# Substitutions in a nanobody designed against a DUF397 protein

The target was the DUF397 domain-containing protein of Thermoproteus tenax, or possibly one domain of it.

Target sequence: MIAVLGANARGLPGIREIKSLDELASWELLVVVGDRDLAERVGAAFFTREEWNRFLEVYAAELTKESSRRIDQPPAP

Starting nanobody, numbered sequentially rather than by an antibody scheme: EVQLVESGGGLVQPGGSLRLSCAASGFSSILYRMAWFRQAPGKEREFVAESFGSGYTRYGASVVGRFTMSRDDSKNTVYLQMNSLRAEDTAVYYCAALRVLSRNGEYAYWGQGTLVTVSS

Predicted starting complex, target first:
Amino acid sequence: MIAVLGANARGLPGIREIKSLDELASWELLVVVGDRDLAERVGAAFFTREEWNRFLEVYAAELTKESSRRIDQPPAP
Amino acid sequence: EVQLVESGGGLVQPGGSLRLSCAASGFSSILYRMAWFRQAPGKEREFVAESFGSGYTRYGASVVGRFTMSRDDSKNTVYLQMNSLRAEDTAVYYCAALRVLSRNGEYAYWGQGTLVTVSS
């Protein structure tokens, strides 16, 4: 589970957008986007906004690949 | 198919340097916590270094200050620069990847390892 502060999670599974550190659960990995000083202060992973957008694009593509090979469809030839 | 392939191991003198590489295929490294582990003969596997995102890198106490991990996601590759090598750094070094959306803490993919021998 990822909690992301400072950017959109785009409703993707396993990623939760938070608006403040009070929302962070103890089992979540914190990602801070766009604020390196904050990331350093709290010991979080840091992404630039561009890197985070790339992360989301790659993740969404992987999920689409998994979904399209699922169950109620005939298997690929 | 998923593969992690380590390279760059070899024989080196104490105080020397060596650079390891780990090339990933079959997955996008940006989604993963990439890590190095090592195992010396007769010892348990030891954490060496871990990287996630830009600017986040964590090191084992025995290597901090001497080893530097880096990554190039455009090449799907991570590196371990090892400086000031000592005899106790002799081990097989393994590259590992943990999907960041896994809760169990177990690394999902492992390479076959590359041997580093530090001997005078």

All structures and binding effects described here were computed, and none was measured.

## Step 1: Leu31 and Phe52

When glycines were modeled in place of the binder's Leu31 and Phe52, the complex was greatly destabilized. In CDR1, Leu31 had rested on the target's helical Phe55, Val58 and Tyr59. In CDR2, Phe52 had covered target Leu29, Val31, Ala45, Phe47 and Phe55. The variant had no reliable pose, presumably because so much hydrophobic surface was gone, though neither loss was tested alone.

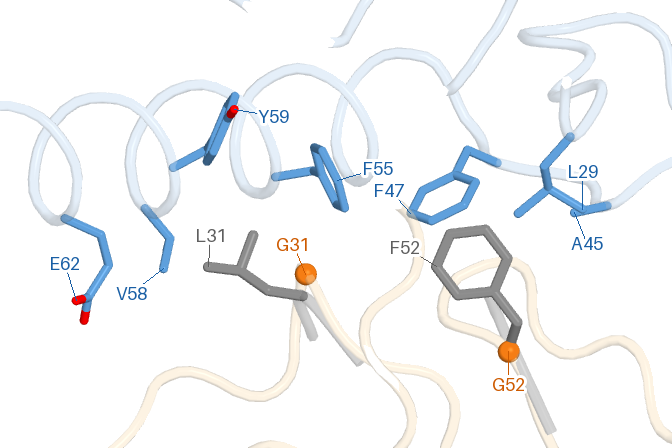
Glycines at 31 and 52, laid onto the earlier pose near target Phe47, Phe55 and Tyr59, with old side chains gray, new ones orange and target residues blue. Only one of the repeated predictions is pictured each time, with dashes for its possible hydrogen bonds; the text goes by what most predictions agree on, which may be fewer bonds.

## Step 2: Gly53 and Gly55

With threonine in place of Gly53 and glutamate in place of Gly55, we expected far weaker binding than the incumbent's, still the starting design. Gly53 had grazed target Phe46 and Phe47, and Gly55 target Arg36. No convincing complex emerged. This stretch of CDR2 may have needed glycine's small size or backbone freedom.

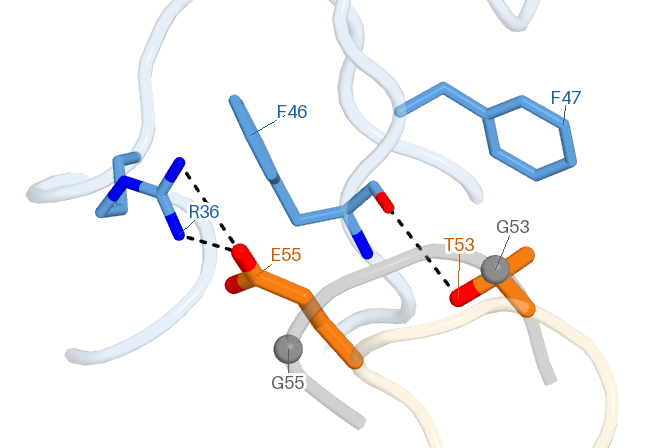
Threonine at 53 and glutamate at 55, with target Arg36, Phe46 and Phe47.

## Step 3: Arg33 and Tyr56

The variant with lysine in place of Arg33 and glutamate in place of Tyr56 was predicted to bind more strongly, and became the incumbent. Arg33 in CDR1 had only brushed target Leu29, while Tyr56 in CDR2 had lain against target Ala44 and Ala45. Neither new residue held a steady contact, so the contacts did not explain the gain, and neither substitution could be credited alone.

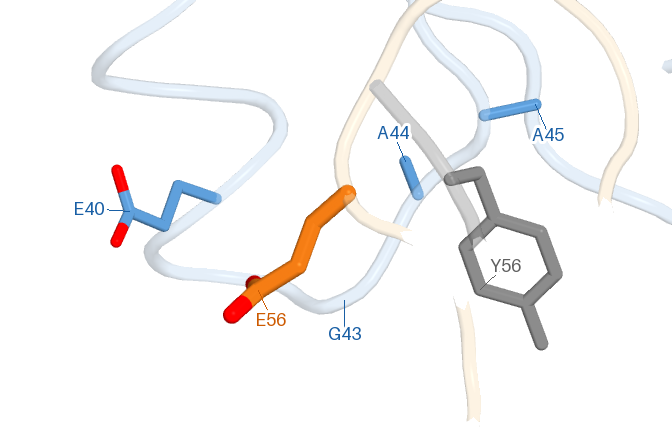
Glutamate in place of Tyr56, with target Glu40, Ala44 and Ala45.

## Step 4: Phe52 and Ser102

Given tryptophan in place of Phe52 and tyrosine in place of Ser102, the binder's predicted hold loosened, and the pair was dropped. Tryptophan kept target Leu29, Ala45 and Phe47, reached Ile2 and Val31, and lost Phe55. In CDR3, Tyr102 just reached target Glu66, where serine had made no lasting contact. The indole may have been too bulky, but the tyrosine could also have been responsible.

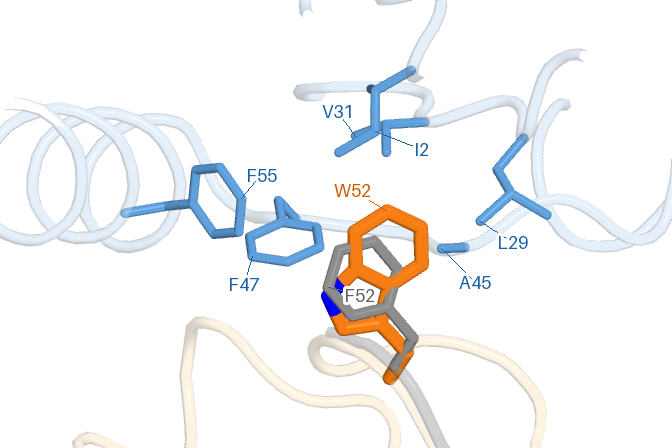
Tryptophan in place of Phe52, among target Ile2, Leu29, Val31, Ala45, Phe47 and Phe55.

## Step 5: Phe52

With isoleucine in place of Phe52, the modeled association improved, and this became the incumbent. Isoleucine kept target Leu29, Ala45 and Phe47 but gave up Phe55, as did the binder's Leu101. Meanwhile the binder's Ser54 gained packing against target Phe46. A smaller hydrophobic side chain perhaps let CDR2 settle better against that strand.

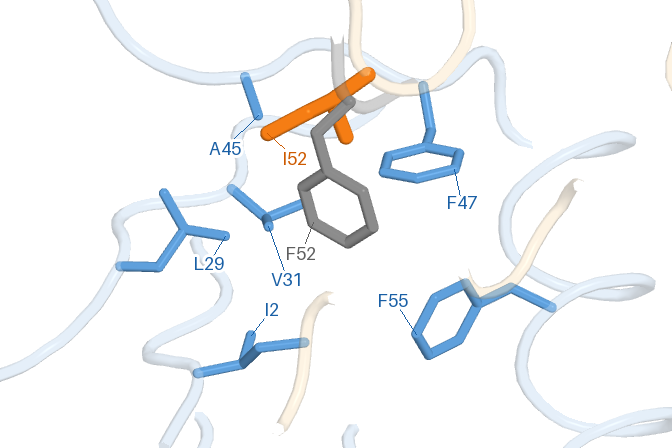
Isoleucine in place of Phe52, with target Leu29, Ala45, Phe47 and Phe55.

## Step 6: Leu31 and Gly53

Between the incumbent and a variant with isoleucine in place of Leu31 and leucine in place of Gly53, the better predicted binder was the incumbent, by far. Leu31 had fitted against target Phe55, Val58, Tyr59 and Glu62, and Gly53 had skimmed target Phe46, Phe47 and Glu51. The variant could not be placed with confidence. Altered branching at 31 or added bulk at 53 might have spoiled the fit.

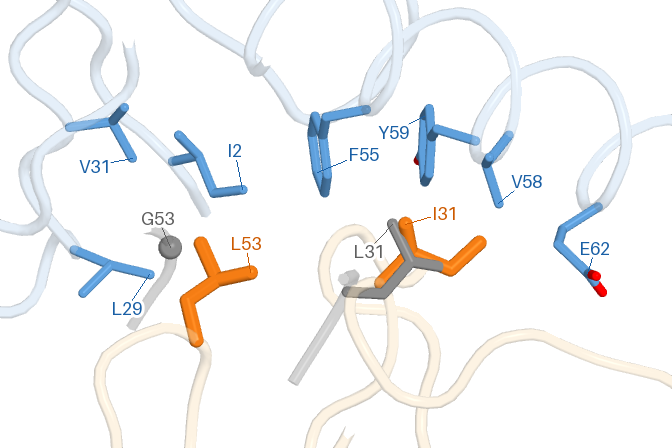
Isoleucine at 31 and leucine at 53, with target residues including Leu29, Phe55, Val58 and Tyr59.

## Step 7: Glu56 and Arg99

When valines were modeled in place of Glu56 and Arg99, the complex was severely destabilized. Glu56 had sat near the like charge of target Glu40, while Arg99 in CDR3 had leaned on target Tyr59 and formed a salt bridge with Glu62. No dependable pose remained. Removing a repulsion should have helped, so I suspected the lost arginine.

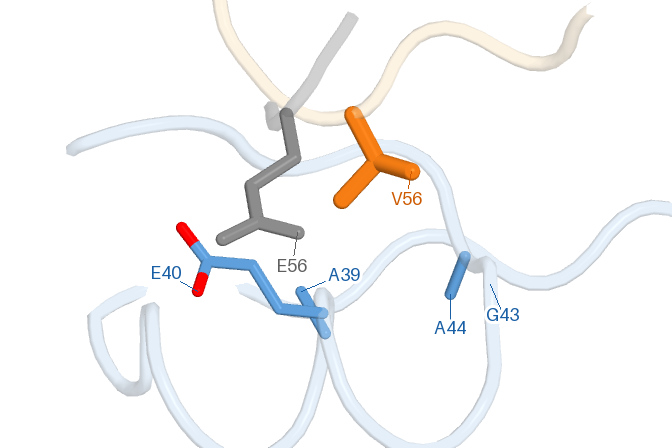
Valine in place of Glu56, near target Ala39, Glu40 and Ala44.

## Step 8: Ile30

For tyrosine in place of Ile30, we expected much weaker binding than the incumbent's. This CDR1 isoleucine had nestled among target Phe47, Glu51, Phe55 and Val58. The variant found no credible pose, which suggested that the site could not accommodate a long aromatic side chain.

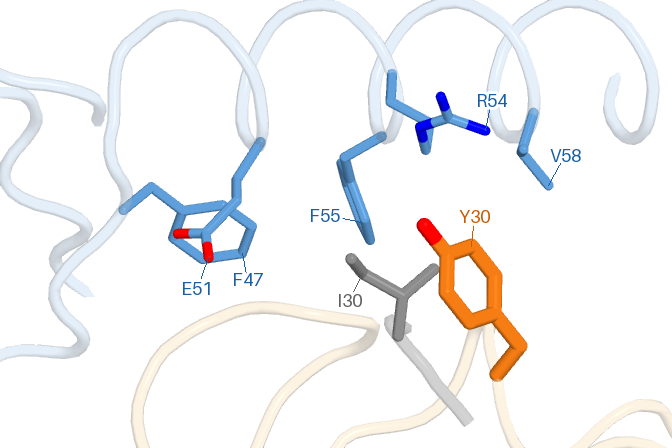
Tyrosine in place of Ile30, with target Phe47, Glu51, Arg54, Phe55 and Val58.

## Step 9: Ile52

The variant with asparagine in place of Ile52 seemed, in the prediction, to bind far less strongly. Isoleucine had covered target Leu29, Ala45 and Phe47, and without it the pose became uncertain. Asparagine is similar in size, so the likely problem was a polar amide facing side chains that offered no hydrogen bonds.

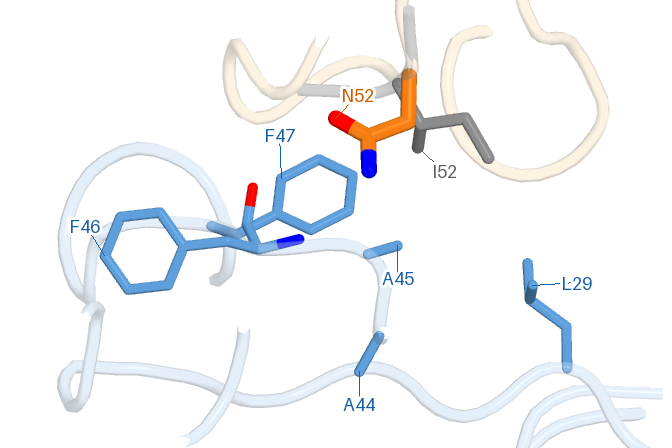
Asparagine in place of Ile52, laid onto the earlier pose near target Leu29, Ala45 and Phe47.

## Step 10: Ser28

Given isoleucine in place of Ser28, the binder's computed hold loosened drastically. This CDR1 serine had made only glancing contact with target Val58 and Glu62, and the variant had no trustworthy pose. Such light contacts did not account for so large an effect, though a branched side chain may have disturbed the loop.

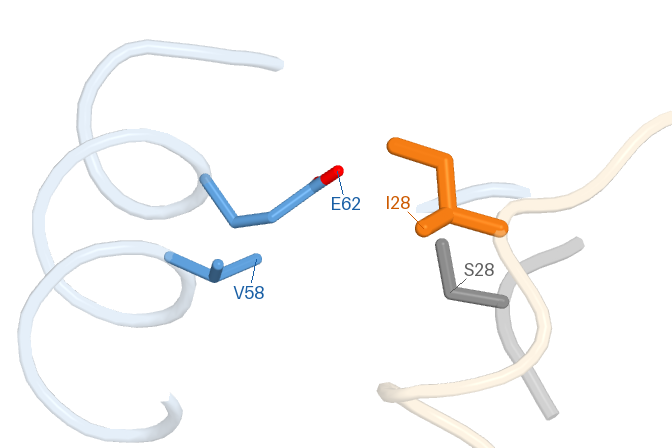
Isoleucine in place of Ser28, beside target Val58 and Glu62.

## Step 11: Arg99

With aspartate in place of Arg99, the predicted association deteriorated sharply. Arginine had packed against target Tyr59 and paired with Glu62, whereas the variant had no well-defined pose. Aspartate would bring a short, negative side chain toward an acidic stretch of helix. As with valine in step 7, both reach and positive charge were lost.

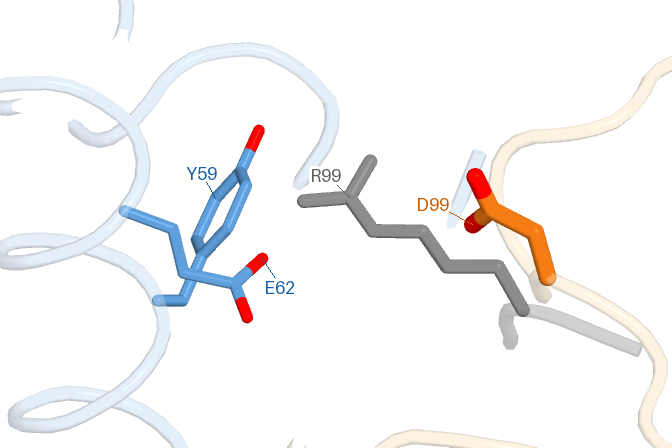
Aspartate in place of Arg99, laid onto the earlier pose near target Tyr59 and Glu62.

## Step 12: Ile30

Of the incumbent and the variant with leucine in place of Ile30, the incumbent was much the better predicted binder. Isoleucine's packing on target Phe47, Glu51, Phe55 and Val58 gave way to an unreliable pose. Since the two residues are isomers, shape probably mattered here beyond hydrophobicity.

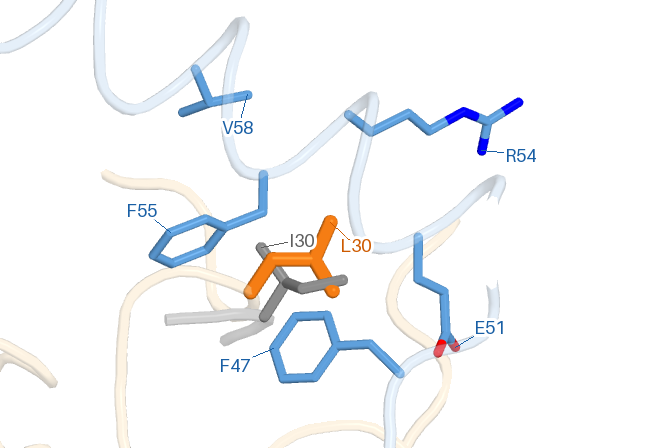
Leucine in place of Ile30, with target Phe47, Glu51, Phe55 and Val58.

## Step 13: Val100

When leucine was modeled in place of Val100, the complex was stabilized, and the variant became the incumbent. Valine in CDR3 had touched target Ile2, whereas the longer leucine packed on Phe55. The neighboring binder residue Leu101 gained target Ile15 and recovered Phe55. Fuller burial of that aromatic ring plausibly explained the gain.

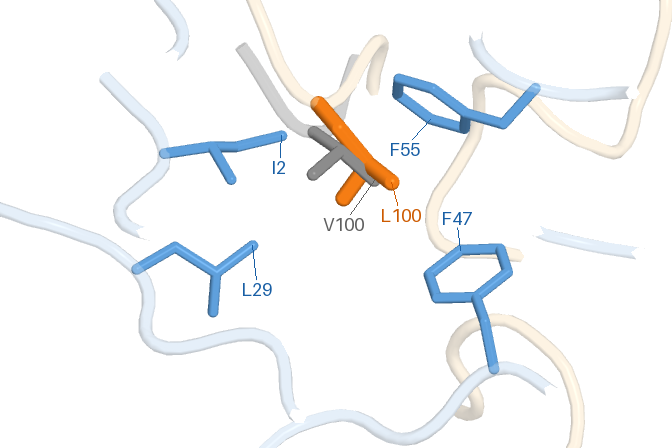
Leucine in place of Val100, with target Ile2, Leu29, Phe47 and Phe55.

## Step 14: Ser54

For isoleucine in place of Ser54, we expected weaker binding than the incumbent's. Serine had packed on target Phe46 and bonded to it backbone to backbone, with further hydrogen bonds to target Arg36 and Glu51. Isoleucine merely packed against target Glu51 and Arg54, and the pose shifted.

In CDR1, Ser28 gained a hydrogen bond to target Glu62, Ile30 traded target Glu51 and Arg54 for Glu62, and Leu31 traded target Phe55 for Leu63. These contacts apparently did not repay the lost polar anchor.

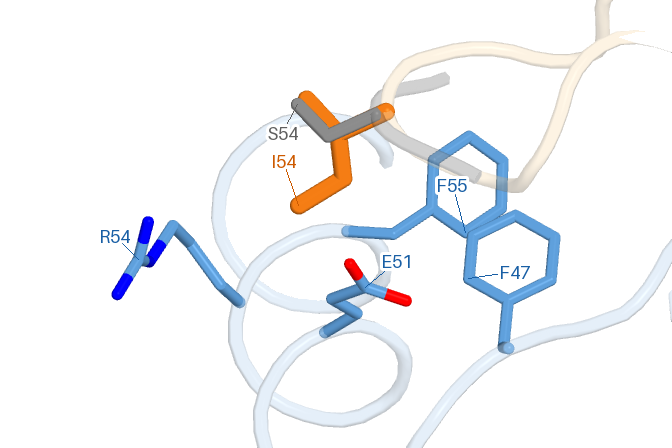
Isoleucine in place of Ser54 near target Glu51 and Arg54, with the old binder laid onto the new pose.

## Step 15: Ile30

The variant with valine in place of Ile30 was computed to bind far less strongly. Valine kept target Phe55 and Val58 but lost Glu51 and Arg54, which isoleucine had reached in this incumbent. It shares isoleucine's branching but is a carbon shorter. Together with tyrosine and leucine, it pointed to a site selective for both size and shape.

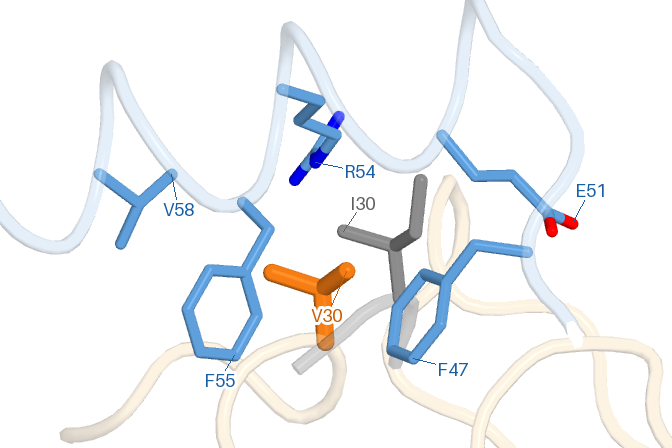
Valine in place of Ile30, with target Glu51, Arg54, Phe55 and Val58.

## Step 16: Gly53

Given leucine in place of Gly53, the binder's predicted hold loosened greatly. Glycine had lain just against target Phe46, Phe47 and Glu51, and the variant had no convincing pose. A side chain here probably crowded the target or strained the loop. That could have sufficed to explain steps 2 and 6, leaving their other substitutions unresolved.

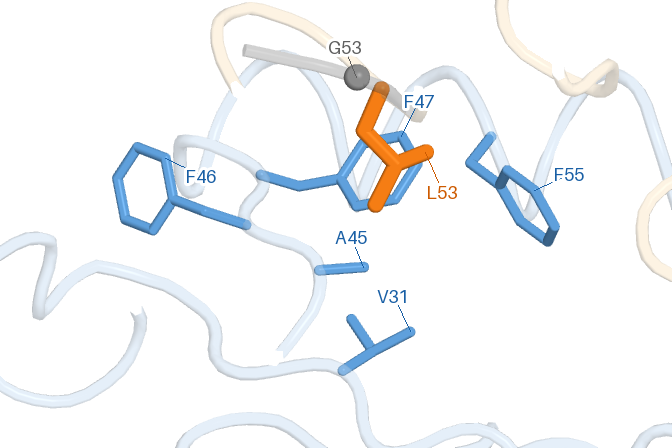
Leucine in place of Gly53, laid onto the earlier pose near target Ala45, Phe46 and Phe47.

## Step 17: Gly105

With methionine in place of Gly105, the modeled association seemed to hold about level, and the incumbent was retained. Neither residue made steady contact with the target, so this CDR3 position appeared to lie outside the interface.

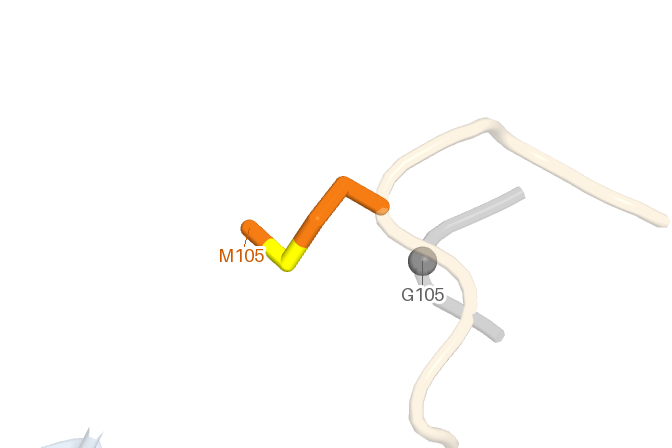
Methionine in place of Gly105, with no target residue close enough to be drawn.

## Step 18: Ile30 and Gly105

Between the incumbent and a variant with valine in place of Ile30 and methionine in place of Gly105, the prediction strongly favored the incumbent. Valine again kept target Phe55 and Val58 while losing Glu51 and Arg54, and methionine again made no stable contact. Steps 15 and 17 implicated the valine.

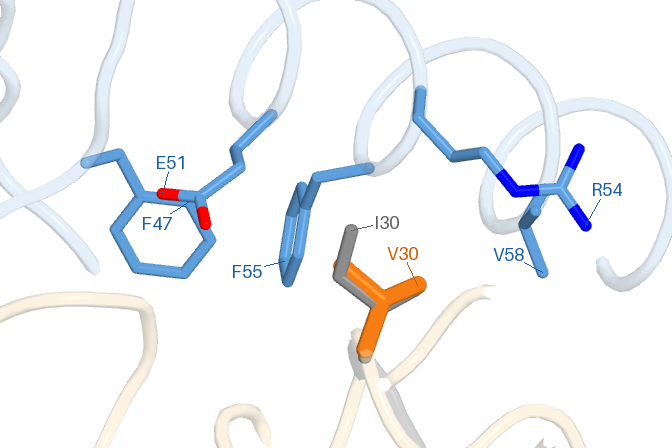
Valine in place of Ile30, alongside target Phe47, Glu51, Arg54, Phe55 and Val58.

## The final design and what the target favored

The best design came from step 13 and carried Lys33, Ile52, Glu56 and Leu100. It was predicted to bind far better than the starting nanobody, with moderate confidence in the modeled interface.

Final sequence: EVQLVESGGGLVQPGGSLRLSCAASGFSSILYKMAWFRQAPGKEREFVAESIGSGETRYGASVVGRFTMSRDDSKNTVYLQMNSLRAEDTAVYYCAALRLLSRNGEYAYWGQGTLVTVSS

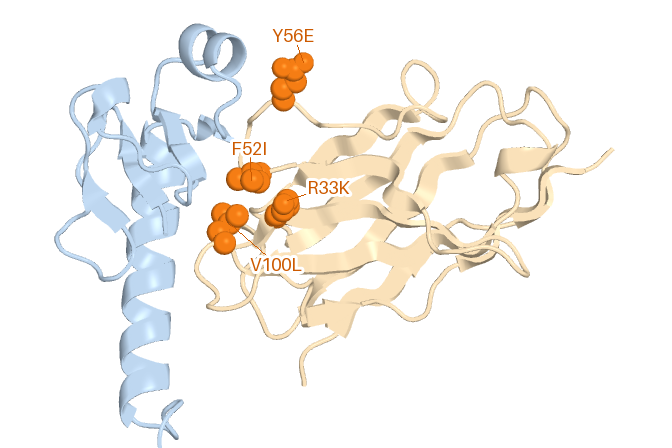
The whole final complex, with the target pale blue, the binder pale orange and side chains that differ from the start as orange spheres.

The predictions favored aliphatic side chains around the target's hydrophobic face. Binder position 30 needed isoleucine, against target Glu51, Arg54, Phe55 and Val58. Isoleucine also did best at 52, on target Leu29, Ala45 and Phe47. Leucines at 31, 100 and 101 converged on target Phe55, although only 100 was tested alone.

Beside that core, the models favored glycine at 53, serine at 54 to hydrogen-bond with target Phe46 and Glu51, and arginine at 99 facing the acidic helix, where its final partner was target Glu66. Lys33 and Glu56 helped as a pair, despite the nearby target Glu40.

The predictions argued against tyrosine, leucine or valine at 30, a polar amide at 52, bulky hydrophobic side chains at 28, 53 or 54, and a negative charge at 99.